# A nanobody against a Mesorhizobium soli aminotransferase domain

The target was the aminotransferase class I/class II large domain-containing protein of Mesorhizobium soli.

Target sequence: MLGQRVATLALQQEKRAYIVARNRALLARNVERLSAWIEAHTPMFHWIAPQAGAMAFLRYNLPIPSEELSRRLRETQSVFVVAGSWFGLDGHLRLGIGGDPDHFAEALRRIELFLAQEFSERA

Starting nanobody, numbered sequentially along the chain: EVQLQASGGGLVQAGGSLRLSCAASRSLDDFKLMGWYRQAPGKQRELVASINNRGLRYYPDSVKGRFAISRDNAENTVYLQMNSLKPEDTAVYYCNTELEDGRQFWGQGTQVTVSS

The predicted pose of the binder on its target:
Amino acid sequence: MLGQRVATLALQQEKRAYIVARNRALLARNVERLSAWIEAHTPMFHWIAPQAGAMAFLRYNLPIPSEELSRRLRETQSVFVVAGSWFGLDGHLRLGIGGDPDHFAEALRRIELFLAQEFSERA
Amino acid sequence: EVQLQASGGGLVQAGGSLRLSCAASRSLDDFKLMGWYRQAPGKQRELVASINNRGLRYYPDSVKGRFAISRDNAENTVYLQMNSLKPEDTAVYYCNTELEDGRQFWGQGTQVTVSS
Repeated sequence: MLGQRVATLALQQEKRAYIVARNRALLARNVERLSAWIEAHTPMFHWIAPQAGAMAFLRYNLPIPSEELSRRLRETQSVFVVAGSWFGLDGHLRLGIGGDPDHFAEALRRIELFLAQEFSERA
Repeated sequence: EVQLQASGGGLVQAGGSLRLSCAASRSLDDFKLMGWYRQAPGKQRELVASINNRGLRYYPDSVKGRFAISRDNAENTVYLQMNSLKPEDTAVYYCNTELEDGRQFWGQGTQVTVSS
């Protein structure tokens, strides 16, 4: 009975350790990808530290309020971001970065497509 | 500490054009963002055009292709060219600027009335 309980606790700890390591690896991949993406889009986007958990906070220099940006991304590209106006900072977005790296890469690609379609340097 | 003077509103028939002007009390190079909003009676104020300090422009679908925002840095003036005006464009139009530090400034409104 005691040996079975110790083995059960050890298996629970091993499962928890695996989940934590996997989540850290997913986050690290998404952070690396987002960092490169922001650098490629300088100065339109800027990271705002700190990165707490699985969230990234971005300041943007686009001529659009954050509520409309969030709405347009959702409607045209099926990309979900939190508008900065929801946390009192218009001109900002919050991105979830703890998920599947392939899904996150696709989200970034769709954001890039949206930017090309919706903004212009001409009148 | 930023003063904005909007002008150029008036009465125009449907299909007509107007150009609004927003003169700023300081260099347009100081602003991260410049834009035009409108508010009709009983409605919320809505963005109709904006331009950032890199020259990127945004228009909502309701005015895209009909309205054009521009600026003249020598005159410290932002313009809104409004073409193919419709009665639903009737509103008070306001110019707005935002400094790099996030402070926003608003001009007094100018009335645009489009009659059928």

Every structure and binding outcome described here was predicted by computation, and none was measured.

## CDR2 and the neighbouring CDR1

The first round combined I51Y, R57F and Y58R in the binder's CDR2. The predicted consequence was greatly weakened binding. No reliable complex emerged. Originally, Ile51 had only grazed target Pro63, Arg57 had hydrogen-bonded to the backbone of target Ser120, Glu121 and Arg122, and Tyr58 had lain against target Pro63, Ile64 and Phe119 while hydrogen-bonding to Glu68. Losing that well-embedded ring was a plausible cause, though the replacements could not be separated. The starting sequence remained the working design.

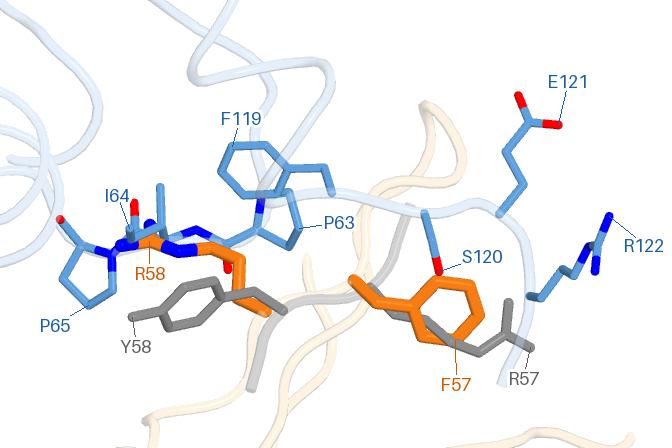
R57F and Y58R laid onto the earlier pose near target Pro63, Ile64 and Phe119, with old side chains gray, new ones orange and target residues blue. Throughout, dashed lines are the polar contacts of just the one model drawn; the text counts only contacts that most of the models share.

The L56W variant was probably indistinguishable from the working design in predicted binding. Leucine had rested on target Pro63 and Glu121, whereas tryptophan rested on Pro63 and Arg122. Binder Leu47 and Glu98 gained contacts, but the hydrogen bonds from binder Asn53 to target Asn61 and from binder Arg57 to target Ser120 disappeared. Gains and losses apparently cancelled, and leucine stayed.

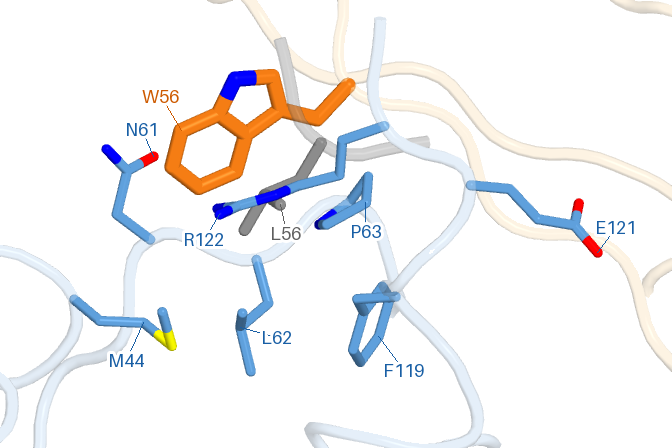
L56W beside target Pro63, Glu121 and Arg122.

K32L, in CDR1, was predicted to leave affinity about as it was. Lysine had only brushed target Tyr60 and Asn61, and leucine found no lasting partner, which suggested that the position contributed little in this design. Small gains elsewhere accompanied losses that included the salt bridge from binder Asp61 to target Arg72. Lysine was retained.

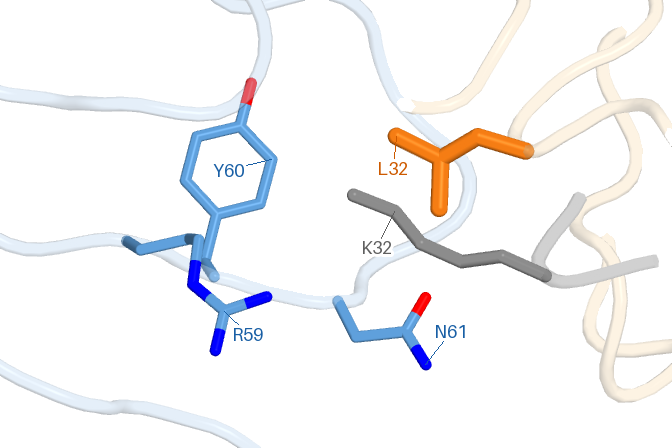
K32L near target Arg59, Tyr60 and Asn61.

## The patch at target Pro43 and Asn61

Judged against the working design, the R54L variant had a firmer predicted hold. Arginine at this CDR2 position had leaned on target Pro43, while leucine reached both Pro43 and Asn61. Binder Lys32 also settled against target Asn61, and binder Leu56 against target Met44. A compact, nonpolar side chain probably suited the proline ring better than a long, charged one. R54L entered the working design.

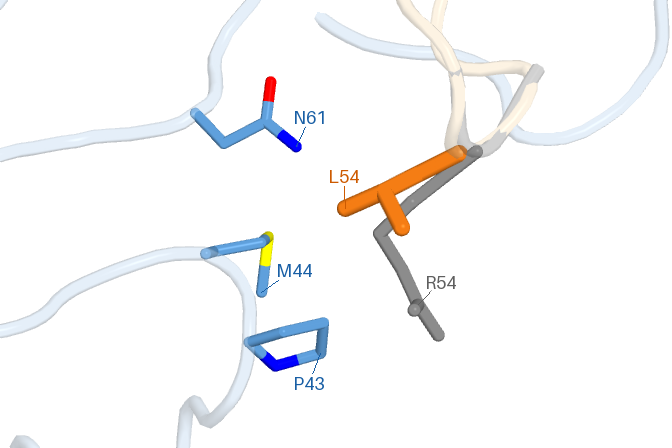
R54L facing target Pro43, Met44 and Asn61.

According to the model, L54G probably impaired recognition severely. The complex could no longer be placed with confidence. Glycine had no side chain to cover target Pro43 and Asn61 and may also have made the loop more flexible. Leucine was kept.

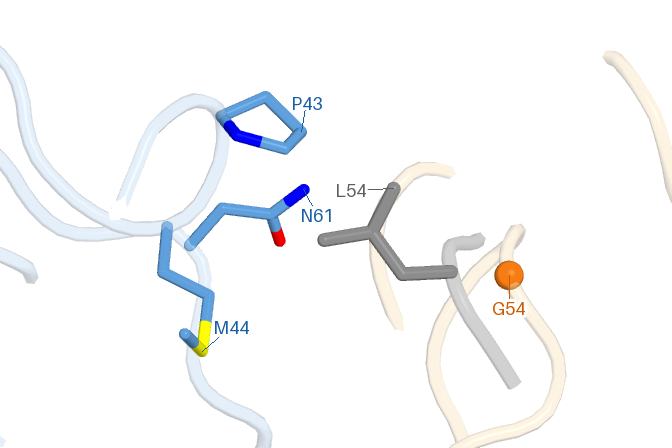
L54G laid onto the earlier pose beside target Pro43, Met44 and Asn61.

## Around target Pro63

The computed consequence of S50T was weaker binding. Serine and threonine alike lay against target Pro63 and hydrogen-bonded to its backbone, so the contacts did not explain the loss. The added methyl group may have been awkward in a close-fitting site, and serine stayed.

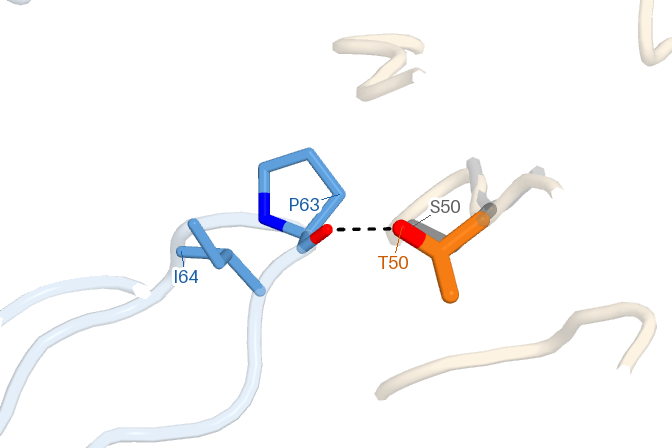
S50T beside target Pro63 and Ile64.

A variant carrying L33F, G55E and L56Q was expected to bind far more loosely, and was dropped. It yielded no dependable binding geometry. Binder Leu33 and Leu56 had both covered target Pro63, with Leu56 also reaching Met44, while Gly55 had grazed target Ala123. Extra bulk or polarity around the proline could have been responsible, as could the new charge.

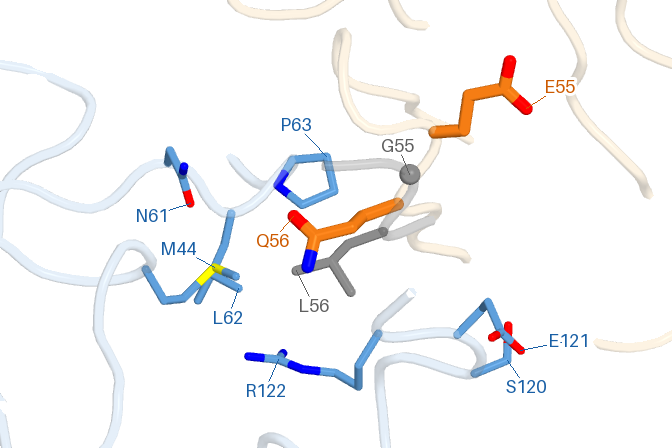
L56Q and G55E near target Met44, Pro63 and Glu121.

G55R alone left predicted affinity essentially unchanged. Glycine's faint contact with target Ala123 gave way to equally faint contacts with target Ser120 and Glu121, and no salt bridge formed. The position seemed exposed enough to accept a long side chain without profiting from it. Glycine remained.

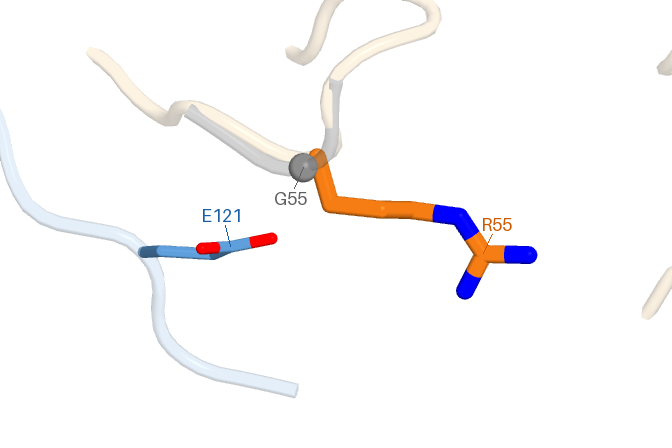
G55R near target Glu121.

With L28F, M34V and L54R together, the modelled hold was looser than that of the working design. Neither CDR1 position, 28 or 34, touched the target consistently before or after. The restored arginine only skimmed target Pro43 and Asn61, where leucine had sat closely, although binder Arg57 gained a hydrogen bond to the backbone of target Glu121. The loss agreed with the earlier preference for leucine, but effects of the other replacements on the fold could not be excluded. None was kept.

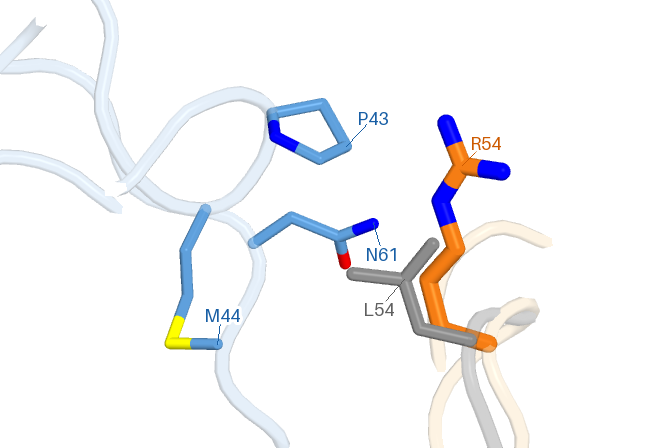
L54R facing target Pro43, Met44 and Asn61.

## The three loops, from target Asn61 to Asp90

The next round brought together L33V, I51S and Q104K, which in the model probably enhanced recognition. Valine drew back from target Pro63, and serine, like the isoleucine before it, scarcely reached that proline. In CDR3, where Gln104 had lacked a steady partner, lysine formed a salt bridge with target Asp90. Binder Leu54 also extended its contact to target Met44. The charge pair was an attractive explanation, but no variant tested it alone. All three replacements joined the working design.

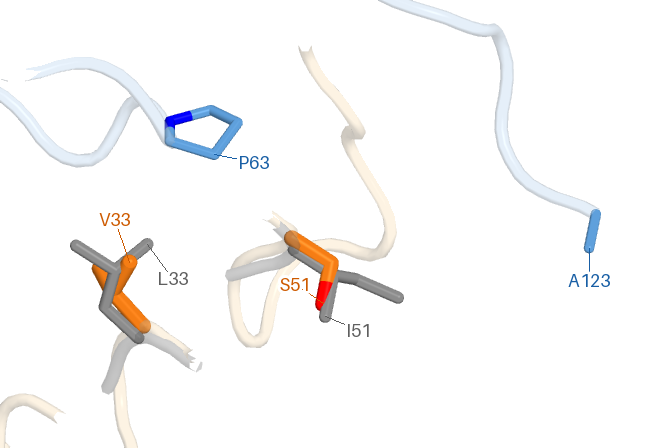
L33V and I51S with target Pro63 and Ala123.

Combining N52Q, G55P and R57N sharply weakened predicted binding. No convincing complex was obtained. Binder Asn52 had hydrogen-bonded to both the backbone and side chain of target Asn61, Gly55 had lain near the target's C-terminal tail, and Arg57 had paired backbones with target Ser120. A longer amide might have missed its partners, or proline might have distorted the turn. The working design was unchanged.

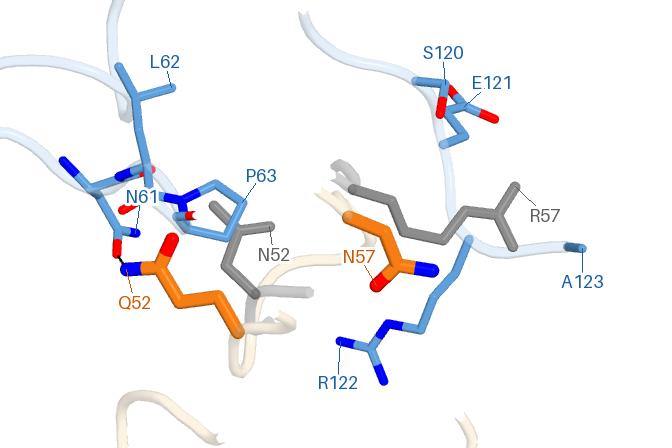
R57N and N52Q near target Asn61, Pro63 and Ser120.

K32S was predicted to bind less tightly than the working design. Lysine by now lay against target Asn61, which the short serine hardly reached. That contact apparently mattered more than relief from the like charge of nearby target Arg59. The earlier tolerance of leucine had been seen before the lysine made this contact. Lysine stayed.

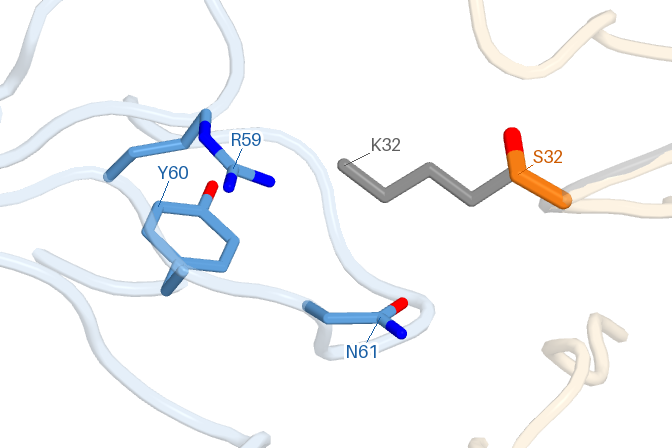
K32S near target Arg59, Tyr60 and Asn61.

L56Y greatly lowered computed affinity. Leucine had fitted against target Met44, Pro63 and Phe119, and tyrosine kept Met44 and Pro63 but exchanged Phe119 for Arg122. Binder Leu54 lost target Met44, and binder Arg57 lost its backbone bond to target Ser120. The ring seemed to displace its neighbours, at a cost that tryptophan had escaped overall in the starting design. It was not adopted.

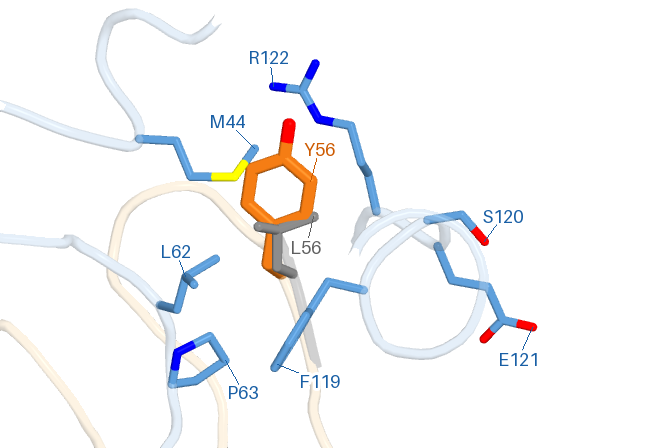
L56Y among target Met44, Pro63, Phe119 and Arg122.

Relative to the working design, a variant with S50Q, L54E and G55S had a far looser predicted hold. Glutamine preserved serine's contacts with target Pro63, and position 55 still only grazed the target's tail. Glutamate, however, abandoned target Pro43 and Met44 and scarcely met Asn61, while binder Lys32, Asn52 and Leu56 also lost contacts. Binder Tyr58 gained a hydrogen bond to target Arg72, but binder Glu98 approached the like-charged target Asp90. A charge facing the nonpolar patch was a likely, though unisolated, cause, and the set was discarded.

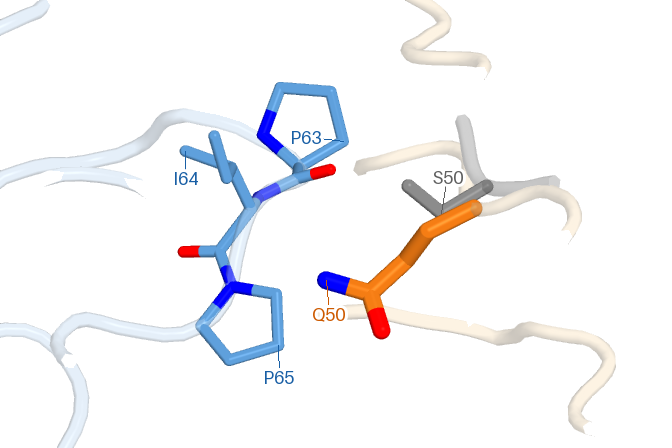
S50Q beside target Pro63, Ile64 and Pro65.

## The target's C-terminal tail and the adjoining surface

By the model's account, R57Y probably strengthened recognition. Tyrosine preserved the backbone hydrogen bond that arginine had made with target Ser120 and added close contact along the tail from Ser120 to Ala123. Binder Tyr59 also came to rest on target Ala123. The flat ring probably offered this stretch a better surface than the flexible arginine had. R57Y was carried forward.

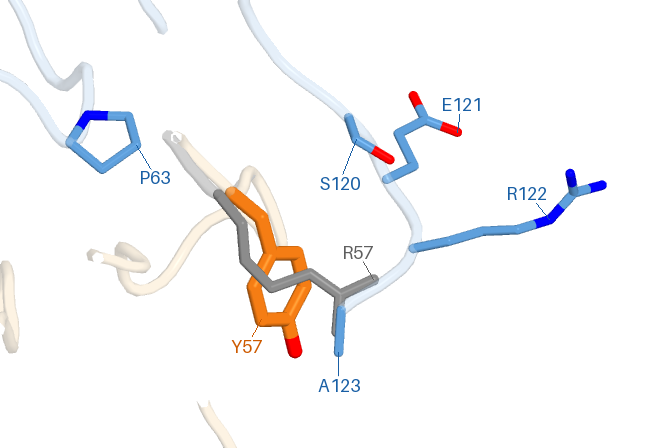
R57Y alongside target Ser120, Glu121, Arg122 and Ala123.

L56W was then tried in the updated working design, and the predicted consequence was much weaker binding. Tryptophan kept leucine's contacts with target Met44 and Pro63, added Leu62, Phe119 and Glu121, and hydrogen-bonded to Glu121. Yet binder Asn52 and Asn53 lost hydrogen bonds to target Asn61. A replacement that had been neutral at the start thus became costly, perhaps because the more closely fitted loop had less freedom to adjust. Leucine was retained.

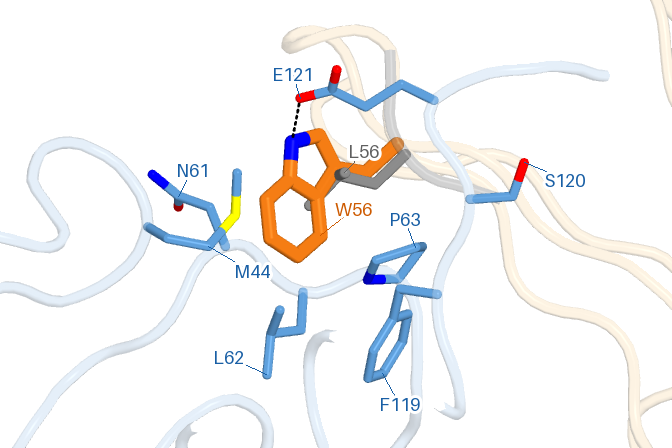
L56W among target Met44, Leu62, Pro63, Phe119 and Glu121.

The K32W variant probably bound more loosely, according to the prediction. Lysine had lain against target Asn61 and, in this design, hydrogen-bonded to the backbone of target Tyr60. Tryptophan kept the Asn61 contact and added a hydrogen bond there, but gave up Tyr60. New contacts from binder Glu100 and Lys104 evidently did not compensate. The slender lysine seemed the better fit and remained.

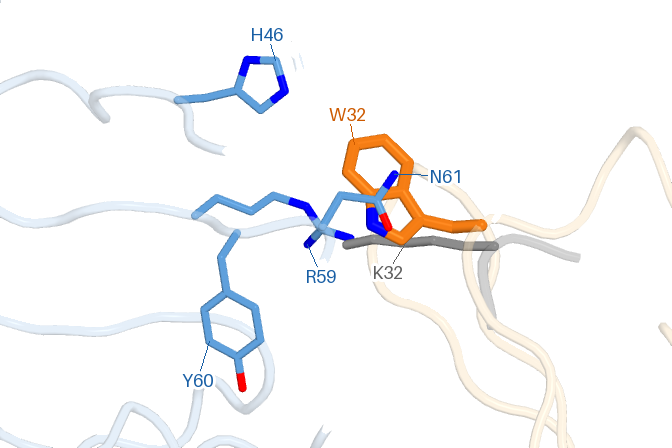
K32W near target Arg59, Tyr60 and Asn61.

S51L, L56D and Y57E together reduced predicted affinity drastically. The model found no trustworthy arrangement for the pair. Binder Ser51 had been marginal at target Pro63, but Leu56 had covered target Met44 and Pro63, and Tyr57 had lined the tail. Carboxylates were probably poor substitutes on these surfaces, especially near target Glu121, though no single replacement could be blamed. None was adopted.

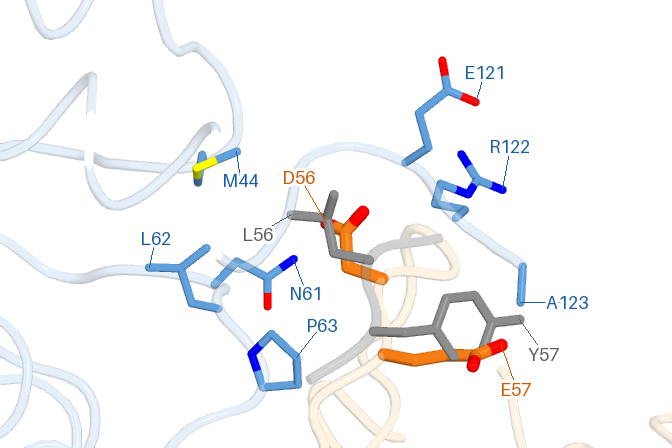
Y57E and L56D near target Met44, Pro63, Glu121 and Arg122.

Compared with the working design, L56I gave a modelled hold that was neither firmer nor looser. Isoleucine kept target Met44 and Pro63 and added Leu62 and Phe119, while binder Tyr58 lost its contact with Pro63. An aliphatic side chain of the same size apparently served equally well, and leucine stayed.

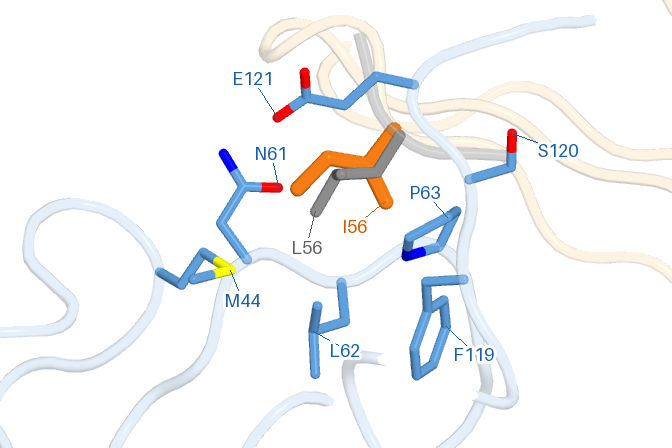
L56I among target Met44, Leu62, Pro63 and Phe119.

## The interface as a whole

The best design overall carried L33V, I51S, R54L, R57Y and Q104K. It was predicted to bind far better than the starting nanobody, through a confidently modelled interface.

Final sequence: EVQLQASGGGLVQAGGSLRLSCAASRSLDDFKVMGWYRQAPGKQRELVASSNNLGLYYYPDSVKGRFAISRDNAENTVYLQMNSLKPEDTAVYYCNTELEDGRKFWGQGTQVTVSS

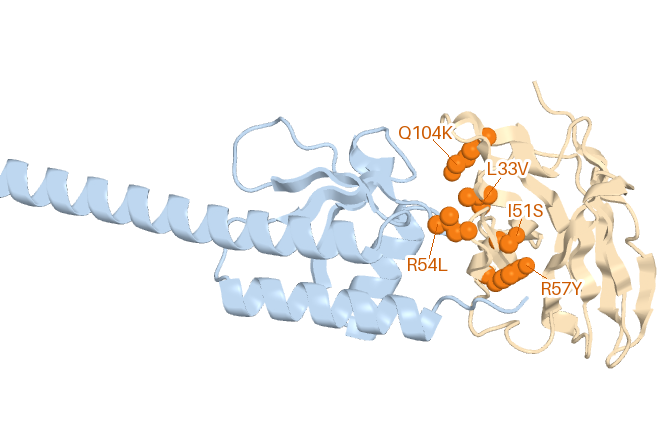
The whole final complex, with the target pale blue, the binder pale orange and the side chains that differ from the start shown as orange spheres.

The predictions favored an interface carried by CDR2 and centred on target Pro63. On the binder, they favored a small Ser50 bonding to that proline's backbone, leucine at 54 over target Pro43 and Met44, leucine or isoleucine at 56, and tyrosine at 57 along the target's tail. Binder Asn52 and Asn53 bonded to target Asn61, and binder Tyr58 joined ring contact with a hydrogen bond to target Glu68, although these residues were never varied singly.

At the margins, lysine was favored at binder position 32 once it had engaged target Asn61. Binder Asp61 and Lys104 supplied complementary charges for target Arg72 and Asp90, with Lys104 introduced only in company with Val33 and Ser51.

The predictions argued against glycine or arginine at binder position 54, threonine at 50, serine or tryptophan at 32, and aromatic rings at 56 in the refined loop. Acidic residues at 54 through 57 appeared only in combinations, all of which fared badly. Added contacts tended not to help when they came at the expense of the hydrogen bonds to target Asn61 and Ser120.